Designing a minibinder for UPF0102 protein EUBELI_01043

The surface our binder covers consists of a helix, the loop following it, and a neighbouring strand and loop, rich in arginine and lysine. It belongs to UPF0102 protein EUBELI_01043 from Clostridia, shown here as a sequence that may be one domain of it. Every structure and binding effect below is computed, and none is measured.

Target: MAVNKRATGADKEQLAARYLVDNGYTVLERNFRNKTGEIDIIAKKDNYIVFVEVKYRSNNKYGYAVEAVNYRKQQIIRRVAQFYITTRYKSCDIPCRFDVIGIDGETVTHIKNAF

Starting binder, 74 residues: MKKTPKELIEELKQLYEEAVEIGFDDERMELILEDIDLYDEDDIEDLETMVSVLKKEIKRYQEAKEEEEEEENQ

Predicted starting complex, target first:
Amino acid sequence: MAVNKRATGADKEQLAARYLVDNGYTVLERNFRNKTGEIDIIAKKDNYIVFVEVKYRSNNKYGYAVEAVNYRKQQIIRRVAQFYITTRYKSCDIPCRFDVIGIDGETVTHIKNAF
Amino acid sequence: MKKTPKELIEELKQLYEEAVEIGFDDERMELILEDIDLYDEDDIEDLETMVSVLKKEIKRYQEAKEEEEEEENQ
Repeated sequence: MAVNKRATGADKEQLAARYLVDNGYTVLERNFRNKTGEIDIIAKKDNYIVFVEVKYRSNNKYGYAVEAVNYRKQQIIRRVAQFYITTRYKSCDIPCRFDVIGIDGETVTHIKNAF
Repeated sequence: MKKTPKELIEELKQLYEEAVEIGFDDERMELILEDIDLYDEDDIEDLETMVSVLKKEIKRYQEAKEEEEEEENQ
């Protein structure tokens, strides 16, 4: 019997990955990492490569499930994404976007083009 | 005759400088170069790929520019 009130980071990313698959995305990578940083999920849909940051909230005082990704984190994600595109697609120019998935309990909020 | 990570990084920087000189100012390549000095022996294959990609993009840009000049002269 599980008495743990919080899911681990891995559990929340699994929920986000499942949400993406259920909504027609193909998950290409999880926890893609280089020397600069990490991207939680990389997926594909409609000719777009979608880089996803997963945000967790177990205690949401203001009723919002998802916080904005701060500017420093956005820049790290953009650098890692460009590394991925260049080395895996051998191109500097692939249609892509950056999404945020917020998880509050089992509630999933998906913000497309979040930054 | 494998290049070291330092040699590959230097080649990338030189290729980027060449690109800027011909007018190929690519913000996406700037993102790649921002942390390039963190790379090491574990990254040789990725560094080689980046060099190959940048060479290809420079060539593509030069060919497109030559096409534009031909159209302007007609």

The binder meets this surface with its second and third helices and the loop between them. All mutations are in the binder. Each mutant is made from, and compared with, the incumbent, meaning the best design so far.

1. Q: With R28L, is predicted binding tightened or loosened? A: Greatly loosened, by the look of it. Arg28, in the binder's second helix, rests against the target's Gln82, hydrogen-bonds to the Cys92 backbone and forms a salt bridge with Asp93. Leucine can make neither polar link, and no reliable complex emerges. The loss may matter because nothing else in this design pairs with Asp93.

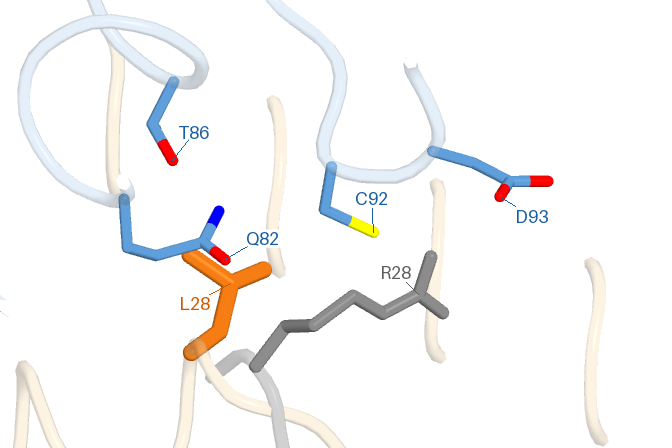
R28L beside target Gln82, Thr86, Cys92 and Asp93, with the old side chain gray, the new one orange and target residues blue. These views use one predicted model apiece and draw its polar contacts as dashes; the text goes by what most predictions agree on, which may be fewer bonds.

2. Q: Does R28A+I32L+L38M+D46K leave predicted binding unchanged? A: No, it falls sharply, and the binder's placement becomes uncertain. In the second helix, the incumbent's Ile32 lies against target Gln82 and Thr86, and Leu38 against Lys35. Alanine removes Arg28's polar links, while Lys46 puts a positive charge where the third helix had paired with target Arg88. Any of the four could contribute.

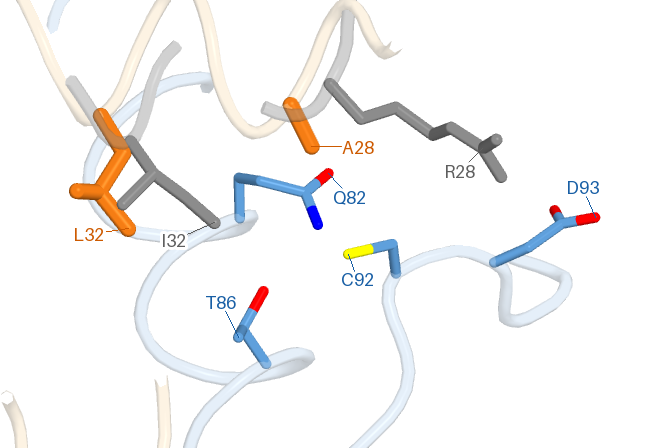
R28A and I32L laid onto the earlier pose, near target Gln82, Thr86, Cys92 and Asp93.

3. Q: Would you expect L31F to make a better or a worse binder? A: A worse one, the prediction says. Leu31, in the second helix, sits against Arg79 and Gln82 of the target helix. Phenylalanine touches Arg78 and Arg79 instead, suggesting that the larger ring does not fit the spot beside Gln82.

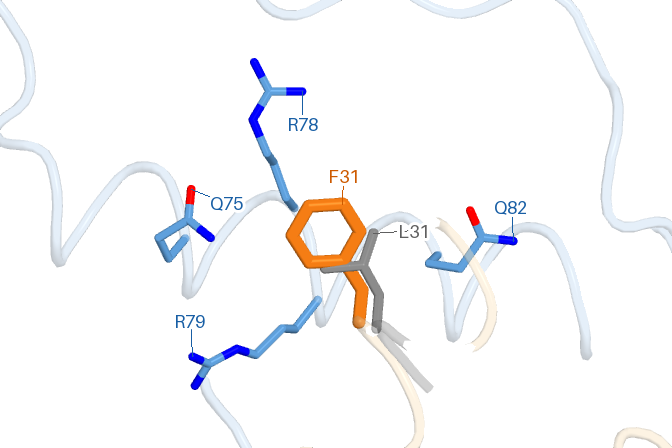
L31F with target Gln75, Arg78, Arg79 and Gln82.

4. Q: After D43Y, does predicted binding go down? A: No, it goes up instead. Asp43, in the binder's loop, forms a salt bridge with target Lys35. Tyrosine gives that up but lies against Asn34, Lys35 and Phe83. Its particular fit here seems worth more than the charge pair, perhaps because the binder's Asp40 also pairs with Lys35. This mutant becomes the incumbent.

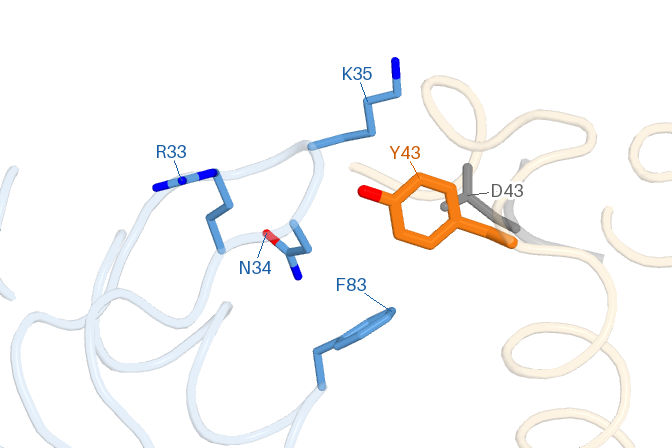
D43Y with target Arg33, Asn34, Lys35 and Phe83.

5. Q: Is predicted binding gained or reduced with S52E? A: Neither; it is about the same. Position 52, in the third helix, makes no lasting contact with the target as serine or glutamate, so the added charge apparently finds no partner. Ser52 stays.

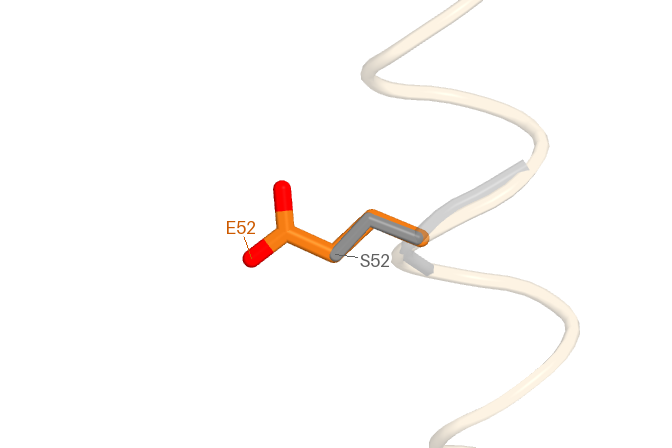
S52E, with no target residue near enough to draw.

6. Q: Does R28M+I32F+K56A+E57Q improve modelled recognition of the target? A: No, recognition worsens greatly. Met28 lies against target Ala81 and Gln82, losing Cys92 and Asp93, and Phe32 trades Thr86 for Phe83. In the third helix, Ala56 drops a faint contact with Lys90, and Gln57 lets go of Cys92. Elsewhere, the binder's Leu31 shifts toward Gln75 and Arg78, and Asp35 loses its hydrogen bond to Thr36. The second helix seems to settle differently, but we cannot blame one mutation.

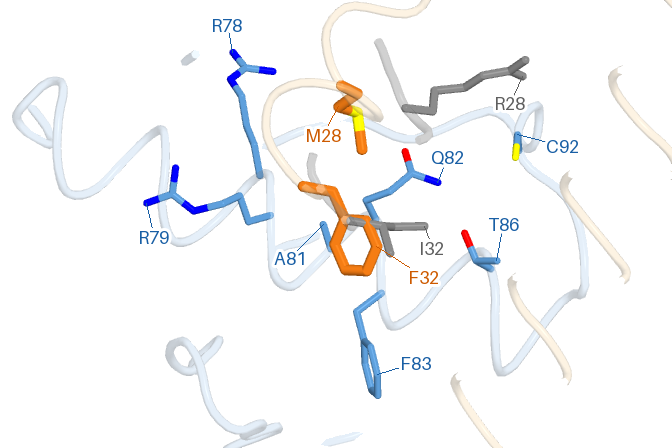
R28M and I32F with target Arg78, Arg79, Ala81, Gln82, Phe83, Thr86 and Cys92.

7. Q: With E34L+L38F+Y43F+D46F, is predicted binding tightened or loosened? A: Loosened a great deal, with no dependable docking. The binder loses the acids that pair with target Arg79 (Glu34, second helix) and Arg88 (Asp46, third helix), and both Leu38 and Tyr43 change beside Lys35. Trading acids for hydrophobic groups plausibly suits this basic surface poorly, though the four effects are not separated.

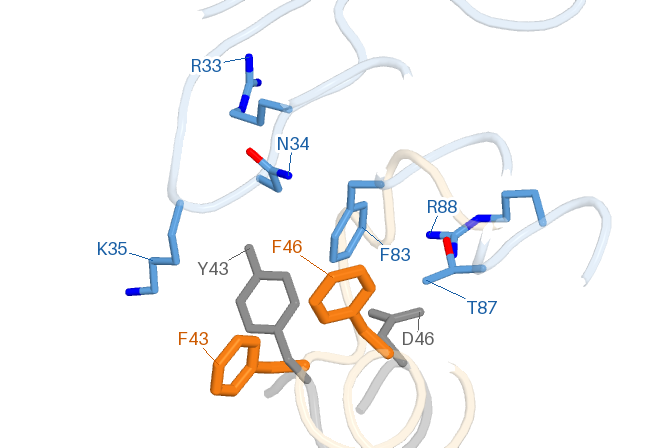
D46F and Y43F laid onto the earlier pose, near target Arg33, Asn34, Lys35, Phe83, Thr87 and Arg88.

8. Q: Does L31F, now alongside Tyr43, leave predicted binding unchanged? A: No, binding goes down. Once again the ring meets target Arg78 and Arg79 and gives up leucine's contact with Gln82. The altered loop evidently does not change this second-helix position's preference.

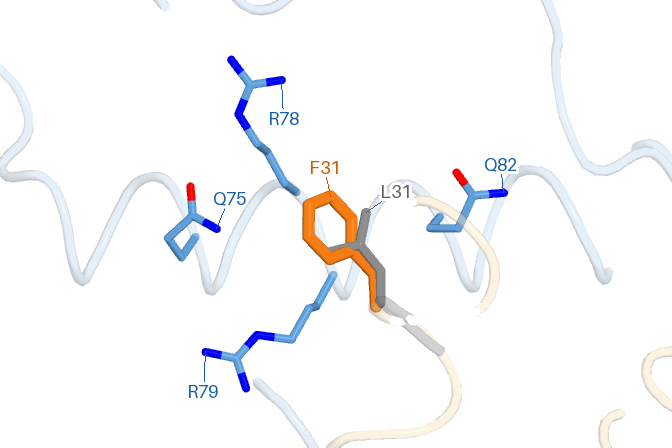
L31F with target Gln75, Arg78, Arg79 and Gln82.

9. Q: Should D46W make a better or a worse binder? A: A much worse one, in the model. Asp46, in the third helix, nestles against target Phe83 and Thr87 and forms a salt bridge with Arg88. Tryptophan yields no trustworthy complex. Like lysine and phenylalanine earlier, it removes the acid and adds bulk, and either could be the trouble.

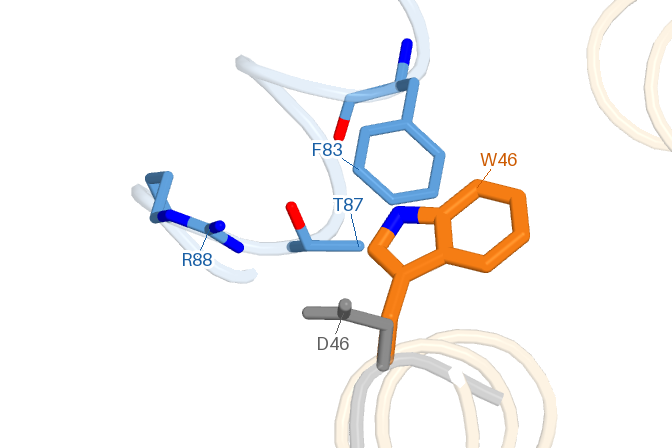
D46W laid onto the earlier pose, near target Phe83, Thr87 and Arg88.

10. Q: After L38E, does predicted binding go down? A: Yes, it does. Leu38, in the second helix, leans on target Lys35. Glutamate might be expected to pair with that lysine, but it touches Thr36 instead. The binder's Tyr43 gains a hydrogen bond to the Lys35 backbone, which apparently cannot make up for leucine's packing.

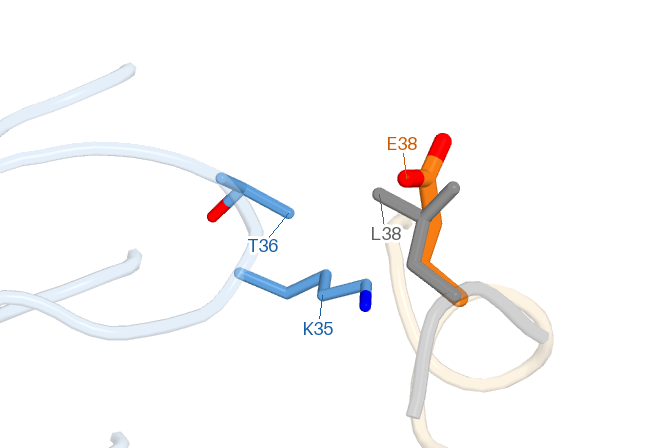
L38E with target Lys35 and Thr36.

11. Q: Is predicted binding gained or reduced with V53Q? A: Heavily reduced. Val53, in the third helix, tucks against target Thr86 and Lys90. With glutamine, the model cannot place the binder with any certainty. A longer, polar side chain probably fits badly where a compact hydrophobic one sits.

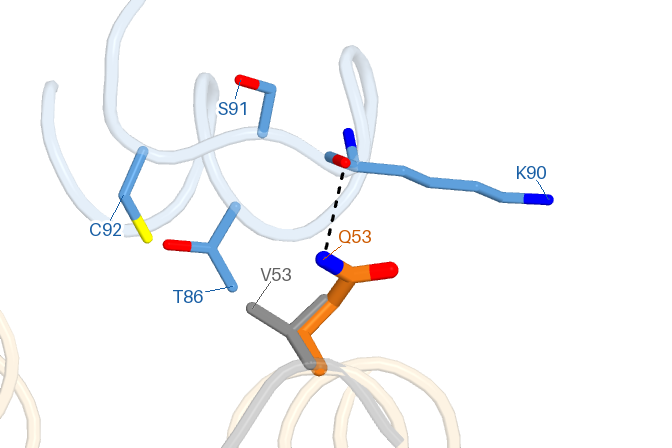
V53Q with target Thr86, Lys90, Ser91 and Cys92.

12. Q: Does Y43F improve modelled recognition of the target? A: No, recognition is far worse. Yet phenylalanine touches the same target residues from the loop as tyrosine: Asn34, Lys35 and Phe83. Only a hydroxyl is gone, and the contacts do not explain the drop.

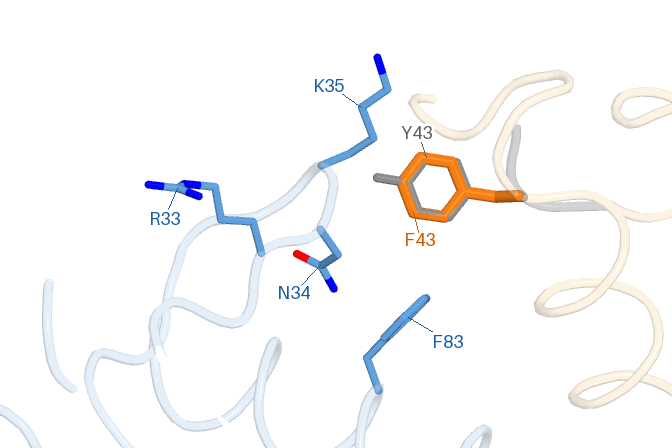
Y43F with target Arg33, Asn34, Lys35 and Phe83.

13. Q: With E57R, is predicted binding tightened or loosened? A: Greatly tightened, by the look of it. Glu57, in the third helix, touches target Cys92. Arginine keeps that contact and adds a salt bridge to Asp93, likely turning a repulsion between acids into an attraction. Meanwhile the binder's Arg28 gains a hydrogen bond to Gln82, and Glu34 loses its salt bridge with Arg79. We have a new incumbent.

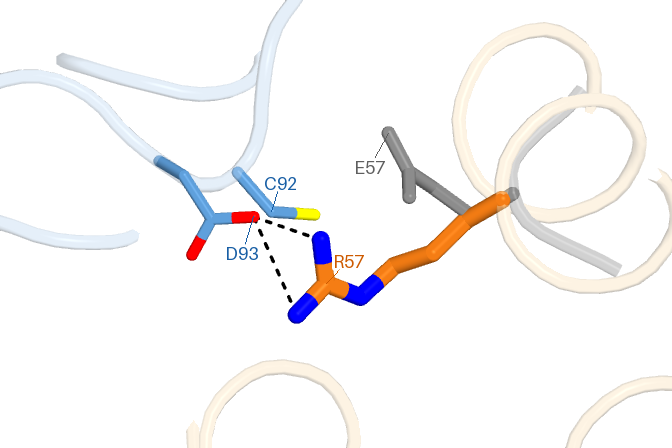
E57R with target Cys92 and Asp93.

14. Q: Does A19S+R28P+Y39F+M50I leave predicted binding unchanged? A: No, binding goes up. Position 19, in the first helix, stays clear of the target. Pro28 still rests on target Gln82 and Cys92 but gives up arginine's polar links, perhaps affordable now that Arg57 pairs with Asp93. In the loop, Phe39 loses a hydrogen bond to Asn34 while staying against Asn34, Lys35 and Phe83. In the third helix, Ile50 covers Phe83 and Thr87 as methionine did. The contacts show no clear source for the gain, and all four mutations carry forward together.

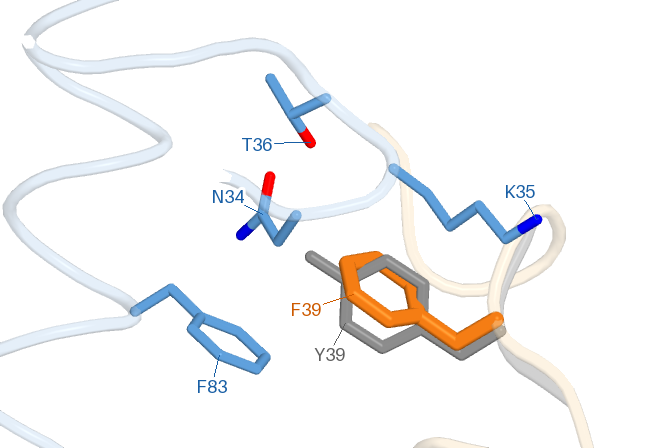
Y39F with target Asn34, Lys35, Thr36 and Phe83.

15. Q: Would F39K give a better or a worse binder? A: A far worse one is predicted, with no convincing bound arrangement. Lysine removes the loop's ring from its place against target Asn34, Lys35 and Phe83, and brings a positive charge near Lys35. Lost packing and repulsion are both plausible causes.

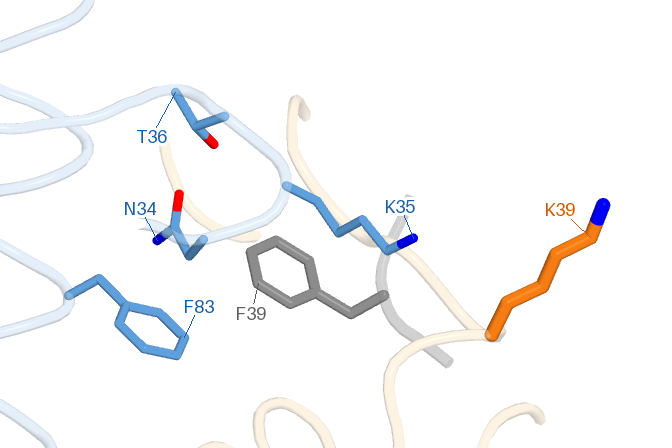
F39K laid onto the earlier pose, near target Asn34, Lys35, Thr36 and Phe83.

16. Q: After Y43Q, does predicted binding go down? A: Yes, it goes down. Glutamine only grazes target Asn34, Lys35 and Phe83, where the loop's tyrosine sits snugly. Since phenylalanine also fares worse, the position seems to favor both ring and hydroxyl. Tyr43 stays.

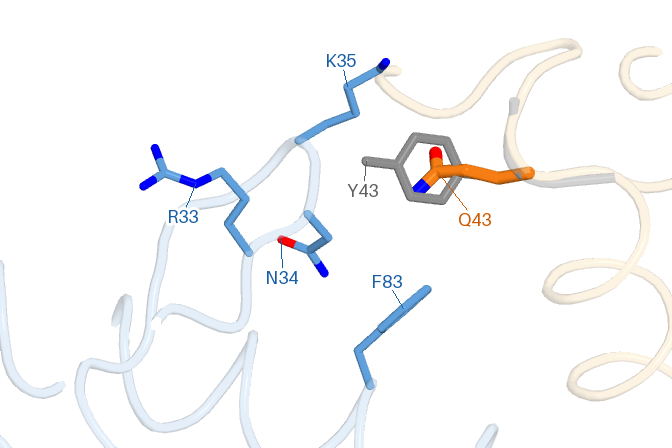
Y43Q with target Arg33, Asn34, Lys35 and Phe83.

The best design overall is mutant 14, carrying A19S+R28P+Y39F+D43Y+M50I+E57R. It is predicted to bind far better than the start, through a confidently modelled interface.

Final binder: MKKTPKELIEELKQLYEESVEIGFDDEPMELILEDIDLFDEDYIEDLETIVSVLKKRIKRYQEAKEEEEEEENQ

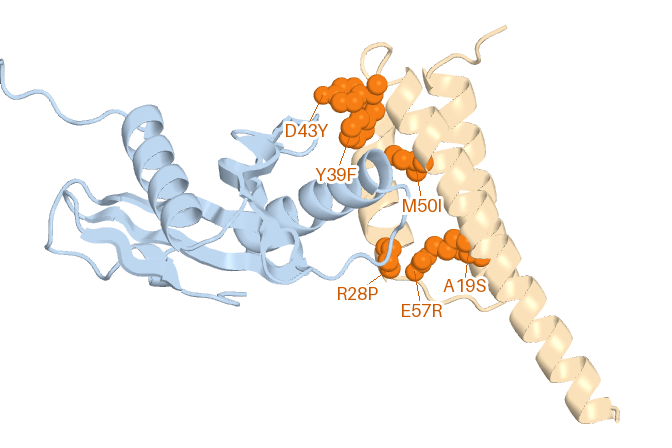
The final complex, with the target pale blue, the binder pale orange and side chains that differ from the start as orange spheres.

What does this target want? The predictions favor aromatic rings in the binder's loop against target Asn34, Lys35 and Phe83: phenylalanine or tyrosine at 39, and specifically tyrosine at 43. They favor aliphatic packing from Leu31, Leu38 and Val53, accompanied in the best design by Ile32 and Ile50 along the target helix.

They also favor matched charges: Arg57 facing target Asp93, and Asp46 facing Arg88. The binder's Asp35 and Asp40 pair with Arg79 and Lys35, though neither is tested by mutation. Position 28 accepts proline in a design containing Arg57, whereas every earlier mutant lacking Arg28 fares much worse.

The predictions argue against phenylalanine at 31, glutamate at 38, lysine at 39, phenylalanine or glutamine at 43, bulky replacements for Asp46, and glutamine at 53.